The target is an anti-sigma factor antagonist from Streptomyces.

Target sequence: MEEGQYYPRLDGPRRAAGGTTVLELRGDLDILAVSVLSDRLDEFTGAQGADLVIDLRAVTFIDCAGLSLLSRARHRTRQRGGRLRLTGVVAGGSVARLLRMTGLRGDFETVPEEAGSEDALAADGADRDGLPAGADDIAVA

Starting nanobody, numbered sequentially along the chain: QVQLQESGGGLVQAGGSLRLSCAASGSDYSSNIDTWYRQAPGKQREWVATMFNILGIDYASSVEGRFTLSRDNAKNTVYLQMNSLKPEDTAVYYCNLLEFSKEYWGQGTQVTVSS

Modelled complex:
Amino acid sequence: MEEGQYYPRLDGPRRAAGGTTVLELRGDLDILAVSVLSDRLDEFTGAQGADLVIDLRAVTFIDCAGLSLLSRARHRTRQRGGRLRLTGVVAGGSVARLLRMTGLRGDFETVPEEAGSEDALAADGADRDGLPAGADDIAVA
Amino acid sequence: QVQLQESGGGLVQAGGSLRLSCAASGSDYSSNIDTWYRQAPGKQREWVATMFNILGIDYASSVEGRFTLSRDNAKNTVYLQMNSLKPEDTAVYYCNLLEFSKEYWGQGTQVTVSS
């Protein structure tokens, strides 16, 4: 299948500073994204007390089906005592416009991209994991 | 305005079943999020199950496998089928409808499970 840059994908997980898990969504967040990404997102949002950031900077389009995908992630996370924040919500971008148009801007906590994206794979933490996360299949993205 | 009416509560012996209904009066709300909560005396309100319209259903771990959420779009009614009921399921059950950012609550229906 020739999957272009608009095909919905989830990259990650990535550990950010403070132990936050970052999930990057890419492509068009529409009804196809619901069918393709829901199970993968559920793996993260189903954990007790999860601290998640969803990075939207690579999202090329979003409609109400895509918004429902984010709402499900938020709801599942909160029901399990966790926290979900969005980053990469660019002013004037499609996600920001949809949130304003639907009245859901206040329903999502957002963070500046720089503050939530420090990738501190500084050697000490990664080197001291004596047992690598070799069971993690990062190549699935 | 949307109004929610719960029904189907009552007294049942442990191991029994009940079906709760939440009927919404108003327009078609095909993108709504429908949630059941319950509250036992002296306890905080507890999430039970949520239907995300086209995104499927999420259950609290305490009820998964025993409770089933479904919807009849023609009647604009959400059902909570409760099987294998236990005394700890005794509570007032509330339905909740989230239409975008606007939230609606029913008045609650009492479920009592005797041992």

All structures and changes in binding described here come from computation, not measurement.

## Variant 1: positions 54 and 100

The binder takes two mutations, isoleucine 54 to phenylalanine in CDR2 and phenylalanine 100 to glycine in CDR3. Ile54 rests against target Ala65, and Phe100 against target Thr102. The variant is predicted to underperform the starting design by a wide margin, so the start remains the baseline.

It cannot be placed on the target with confidence. Removing the ring at 100 plausibly costs packing, but this pair cannot separate the effects of its mutations.

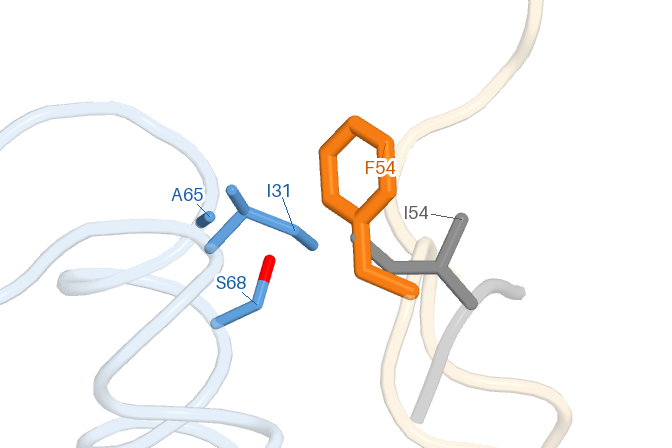
Isoleucine 54 to phenylalanine, with the old side chain in gray, the new one in orange, and target Ile31, Ala65 and Ser68 in blue. In every panel, a dashed line is a polar contact in that particular model; only those that persist from model to model count as bonds in the text.

## Variant 2: position 57

Isoleucine 57 to threonine changes a CDR2 residue that only grazes target Arg72. Predicted binding improves, and this becomes the baseline.

Thr57 makes the same marginal contact, so the contacts do not explain the gain. A smaller, more polar side chain may simply suit the edge of the interface.

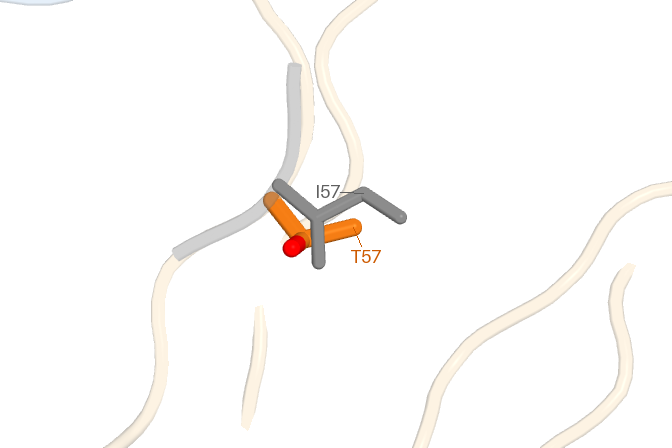
Isoleucine 57 to threonine, with no target residue near enough to draw.

## Variant 3: positions 53 and 98

Asparagine 53 to glutamate in CDR2 comes with leucine 98 to lysine in CDR3. Neither original residue keeps a steady contact with the target. The predicted effect on binding is favorable, and both mutations are carried forward.

Lys98 forms a salt bridge with target Asp107, although it also lies near the like charge of target Arg74. Glu53 has no lasting contact. The new charge pair is the likeliest source of the gain, but neither mutation is tested alone.

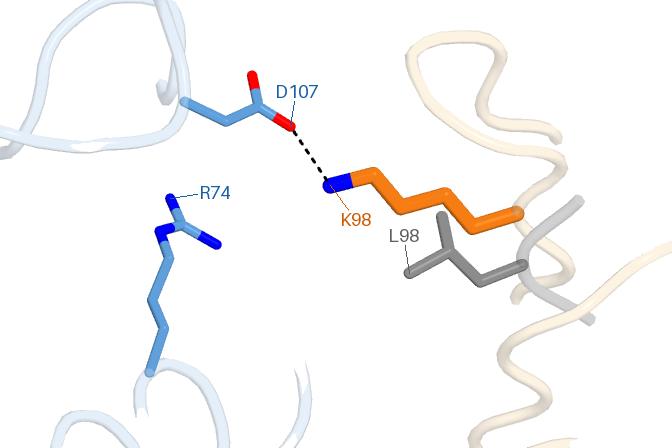
Leucine 98 to lysine, with target Arg74 and Asp107.

## Variant 4: position 56

Glycine 56 to tyrosine adds a large side chain in CDR2, where the glycine just brushes target Arg72. The mutation is expected to make the binder far inferior to the baseline, and it is dropped.

No reliable pose emerges. With its present neighbors, the ring may lack room, or the loop may depend on glycine's flexibility.

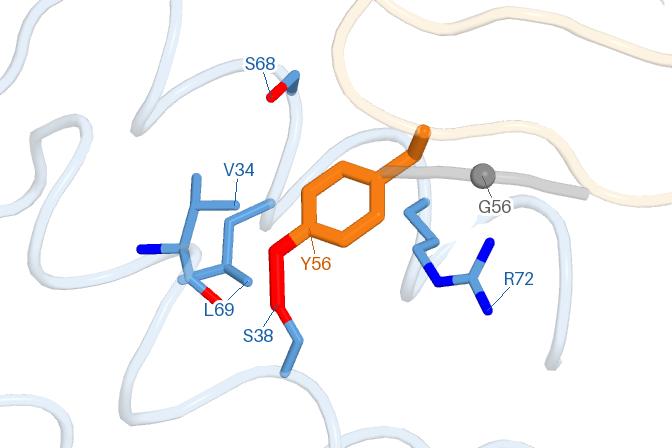
Glycine 56 to tyrosine, with target Val34, Ser38, Ser68, Leu69 and Arg72.

## Variant 5: position 54

Isoleucine 54 to phenylalanine is now made alone. In the baseline, Ile54 lies against target Ala65 and Ser68. Recognition of the target is predicted to improve, and Phe54 joins the baseline.

The ring contacts target Ile31, Cys64 and Ala65, a largely nonpolar patch that it probably covers better than isoleucine can. Elsewhere, binder Trp47 gains a hydrogen bond to target His75, Phe52 meets target Ser71, and Glu53 gains a backbone hydrogen bond to target Ser68, while Leu55 loses its own to target Arg72. This points to Gly100 as the likelier liability in variant 1, though the background differs.

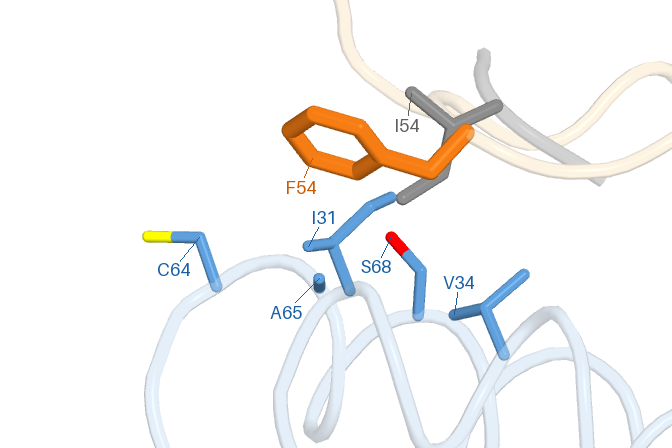
Isoleucine 54 to phenylalanine, with target Ile31, Val34, Cys64, Ala65 and Ser68.

## Variant 6: position 56

Glycine 56 to tyrosine is made on the Phe54 baseline, where Gly56 has a backbone hydrogen bond to target Arg72. The variant is computed to fall far short of the baseline and is set aside.

Again there is no trustworthy pose from which to read contacts. Phe54 is apparently not enough to make the loop accept tyrosine.

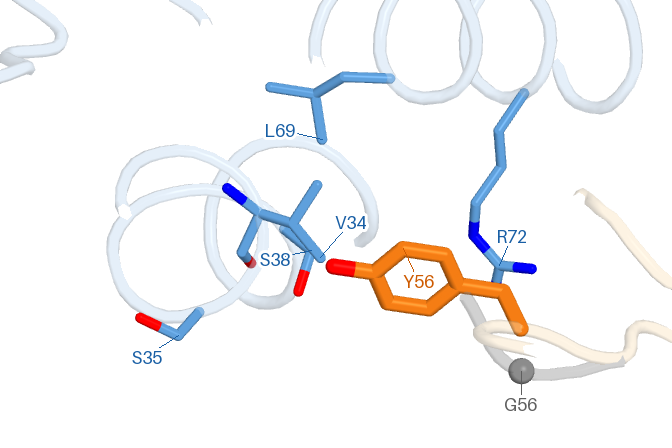
Glycine 56 to tyrosine, laid onto the earlier design's pose, with target Val34, Ser35, Ser38, Leu69 and Arg72.

## Variant 7: positions 33 and 56

Isoleucine 33 to glutamate in CDR1 accompanies glycine 56 to tyrosine. Ile33 lightly touches target Ser71, and Gly56 has its backbone bond to target Arg72. Predicted binding deteriorates, and the baseline stands.

Glu33 finds no steady partner. Tyr56 lies against target Arg72 and Arg76 and hydrogen bonds to the latter. Binder Asp58 gains packing and a hydrogen bond at target His75, but Trp47 and Thr50 lose their hydrogen bonds to that histidine, and Glu53 loses its backbone bond to target Ser68. Fitting the tyrosine here seems to cost more than it returns.

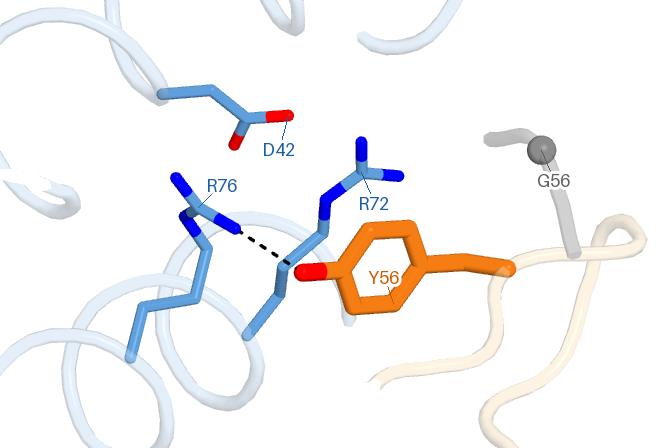
Glycine 56 to tyrosine, with target Asp42, Arg72 and Arg76.

## Variant 8: positions 56 and 101

Glycine 56 to tyrosine is paired with serine 101 to alanine in CDR3. Gly56 bonds to target Arg72, while Ser101 hydrogen bonds to the backbone of target Thr102 and touches target Gly103. The computed verdict is strongly unfavorable, and neither mutation is kept.

Ala101 still meets target Gly103 but has no hydroxyl for the hydrogen bond. Tyr56 again settles on target Arg72 and Arg76, and binder Trp47, Thr50 and Glu53 lose the same bonds as before. Added contacts from Phe54 to target Ser68 and Asp58 to target His75 apparently do not compensate.

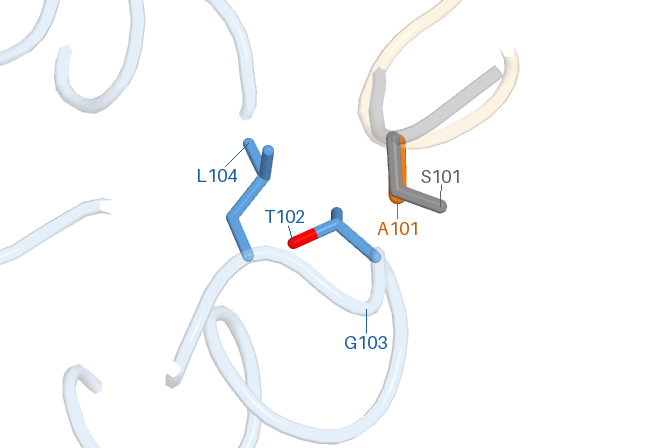
Serine 101 to alanine, with target Thr102, Gly103 and Leu104.

## Variant 9: position 32

Asparagine 32 to leucine alters a CDR1 residue with no persistent target contact. The binder is predicted to be inferior to the baseline, so Asn32 stays.

Leu32 does not engage the target either, leaving the loss unexplained by contacts. An effect on loop shape is possible.

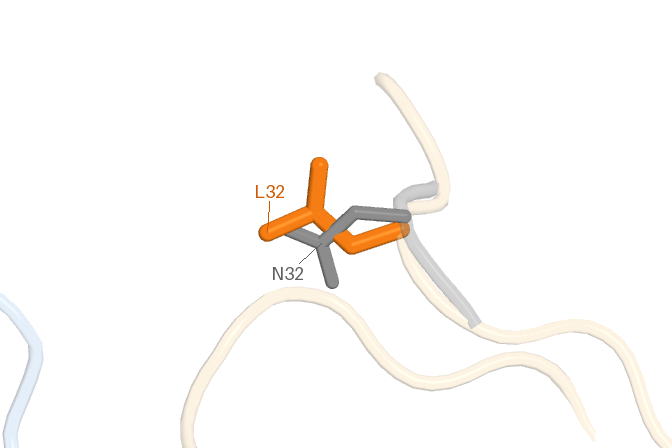
Asparagine 32 to leucine, with no target residue within drawing range.

## Variant 10: position 100

Phenylalanine 100 to glycine, made alone, removes a ring that sits against target Cys64, Leu67 and Thr102. Recognition of the target is expected to deteriorate, and Phe100 is retained.

Gly100 only skims target Thr102 and Leu104. Lost nonpolar packing is the likely cause, consistent with variant 1.

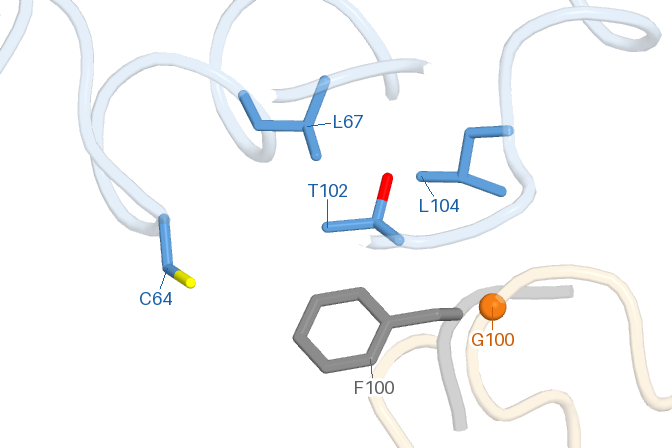
Phenylalanine 100 to glycine, with target Cys64, Leu67, Thr102 and Leu104.

## Variant 11: positions 56 and 99

Glycine 56 to tyrosine is combined with glutamate 99 to leucine in CDR3. Gly56 has its backbone bond to target Arg72, and Glu99 has no regular target partner. The variant is predicted to underperform the baseline badly and is discarded.

Leu99 makes no steady contact. Tyr56 returns to target Arg72 and Arg76, and the hydrogen bonds to target His75 and Ser68 again disappear. Seeing these losses with different companion mutations suggests that they follow from this placement of the tyrosine.

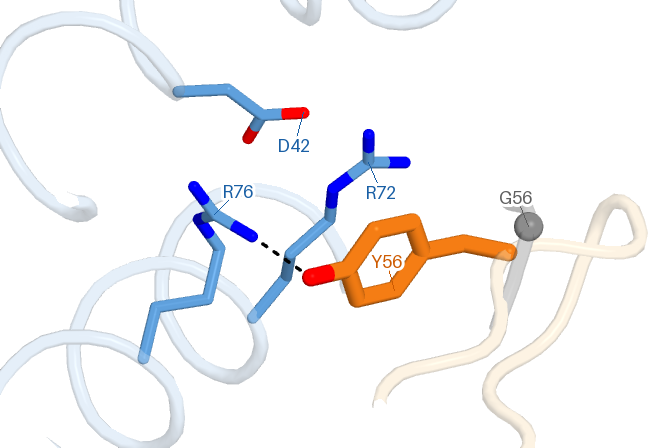
Glycine 56 to tyrosine, beside target Asp42, Arg72 and Arg76.

## Variant 12: positions 50 and 54

CDR2 takes threonine 50 to histidine and phenylalanine 54 to histidine. Thr50 both touches and hydrogen bonds to target His75, and Phe54 covers target Ile31, Cys64 and Ala65. Modelled binding deteriorates sharply, and the baseline is unchanged.

The complex has no dependable pose. His50 may crowd target His75, and His54 may be too polar for its patch, but either or both could be responsible.

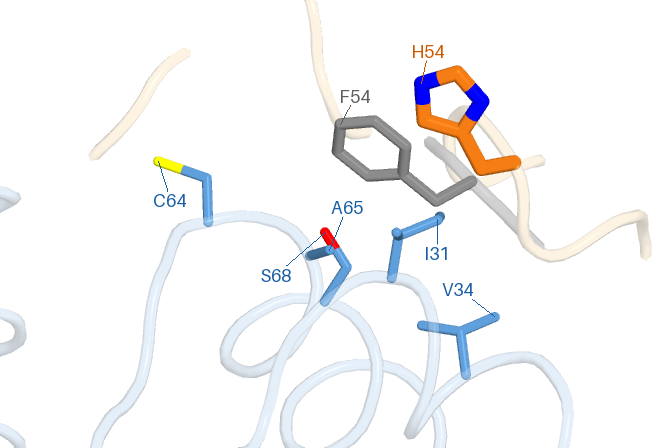
Phenylalanine 54 to histidine, with target Ile31, Val34, Cys64, Ala65 and Ser68.

## Variant 13: positions 55 and 56

Leucine 55 to histidine accompanies glycine 56 to tyrosine in CDR2. Leu55 lies against target Val34, Ser68, Leu69 and Arg72, and Gly56 bonds to that same arginine. The predicted effect is favorable, and both mutations enter the baseline.

His55 has no steady target contact. Tyr56 now rests on target Val34, Ser38 and Arg72 and hydrogen bonds to Ser38, taking over part of the leucine's surface. New packing joins binder Phe52 to target Arg76, Glu53 to target Ser68, and Phe54 to target Val34. In exchange, Trp47 and Glu53 lose their hydrogen bonds, and Phe52 leaves target Ser71.

Every Tyr56 variant that retains Leu55 fares worse than its baseline, so the two side chains probably compete for space. Replacing the leucine would let the tyrosine in. His55 is not tested alone, so its own contribution is unknown.

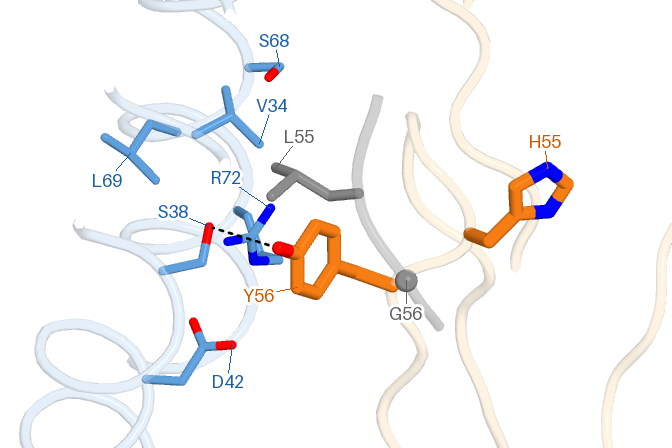
Leucine 55 to histidine and glycine 56 to tyrosine, with target Val34, Ser38, Asp42, Ser68, Leu69 and Arg72.

## Variant 14: position 98

Lysine 98 to valine replaces the CDR3 residue that forms a salt bridge with target Asp107. The mutation is expected to leave the binder far inferior to the baseline, and Lys98 stays.

Val98 has no stable contact, and binder Tyr56 also loses its hydrogen bond to target Ser38. Neither valine nor the original leucine engages the target from here, which supports the charge pair as the reason lysine is favored.

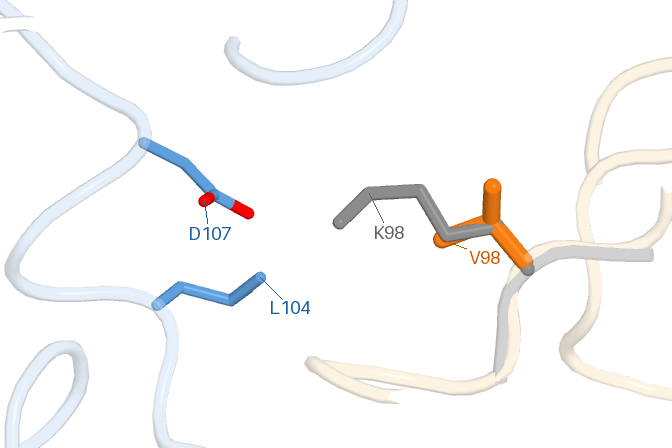
Lysine 98 to valine, with target Leu104 and Asp107.

## Variant 15: position 53

Glutamate 53 to aspartate shortens a CDR2 side chain that leans on target Ser68, while preserving its charge. Recognition is predicted to deteriorate greatly, so Glu53 is kept.

Asp53 hardly reaches target Ser68, and the pose shifts. Binder Tyr56 leaves target Val34 and hydrogen bonds to target Arg76, as it does in variants 7, 8 and 11. Phe52 trades target Arg76 for Ser71, Phe54 picks up target Ser68, and Thr50 loses its hydrogen bond to target His75. Negative charge alone appears insufficient, and glutamate's length may help position the loop.

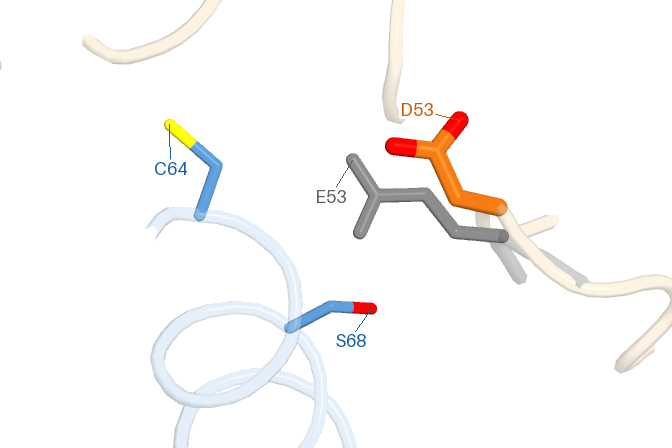
Glutamate 53 to aspartate, with target Cys64 and Ser68.

## Variant 16: positions 58 and 100

Aspartate 58 to glutamate in CDR2 comes with phenylalanine 100 to tryptophan in CDR3. Asp58 forms salt bridges with target Arg76 and Arg80, and Phe100 contacts target Cys64 and Thr102. The variant is computed to perform far below the baseline and is not adopted.

Its placement is too uncertain to assign contacts. Both mutations enlarge a side chain of similar chemistry, so a poorer fit is plausible at either site.

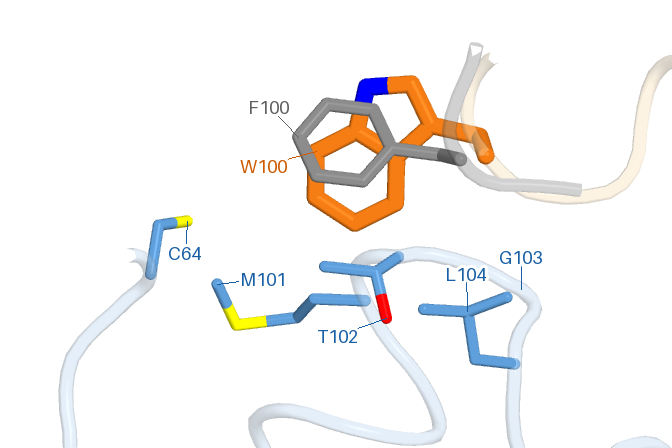
Phenylalanine 100 to tryptophan, laid onto the earlier design's pose, with target Cys64, Met101, Thr102, Gly103 and Leu104.

## The resulting design

The best design is variant 13, predicted to bind far better than the start and modelled with a confident interface. It differs from the start by Glu53, Phe54, His55, Tyr56, Thr57 and Lys98.

Final sequence: QVQLQESGGGLVQAGGSLRLSCAASGSDYSSNIDTWYRQAPGKQREWVATMFEFHYTDYASSVEGRFTLSRDNAKNTVYLQMNSLKPEDTAVYYCNLKEFSKEYWGQGTQVTVSS

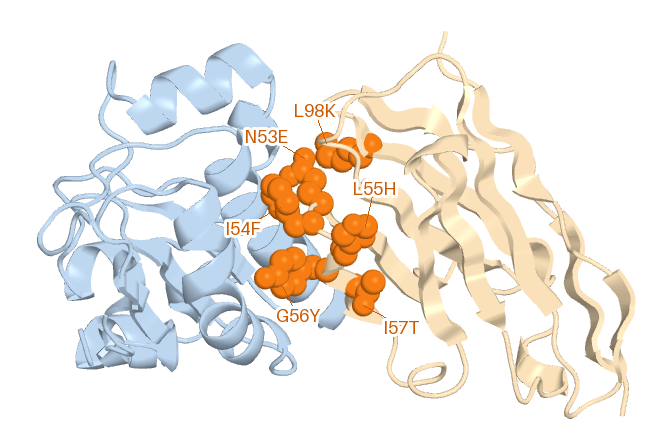
The whole final complex, with the target in pale blue, the binder in pale orange, and side chains that differ from the start as orange spheres.

## What this target wants

The predictions favor a binder whose CDR2 lays aromatic side chains across the target's helices. Phe54 covers target Ile31, Val34 and Ala65, Phe52 lies along target Arg72, His75 and Arg76, and Tyr56 reaches target Val34 and Ser38. That tyrosine is favored only with Leu55 replaced, here by histidine, so these positions are best designed together. Glutamate is preferred to aspartate at 53, and threonine to isoleucine at 57.

Nearby, the favored design keeps a small hydroxyl side chain, Thr50, and the framework's Trp47 against target His75, with acidic Asp58 facing target Arg76 and Arg80. These positions are supported mainly by their contacts, since none is mutated alone. In CDR3, the predictions favor a long, positive side chain at 98 for target Asp107 and a phenyl ring at 100 for target Cys64 and Thr102, with Ser101 beside target Gly103.

They disfavor Tyr56 next to Leu55, a shorter acid at 53, valine at 98, glycine at 100 and leucine at 32. Histidines at 50 and 54, and Glu58 with Trp100, are disfavored as pairs, with the share of each mutation unresolved.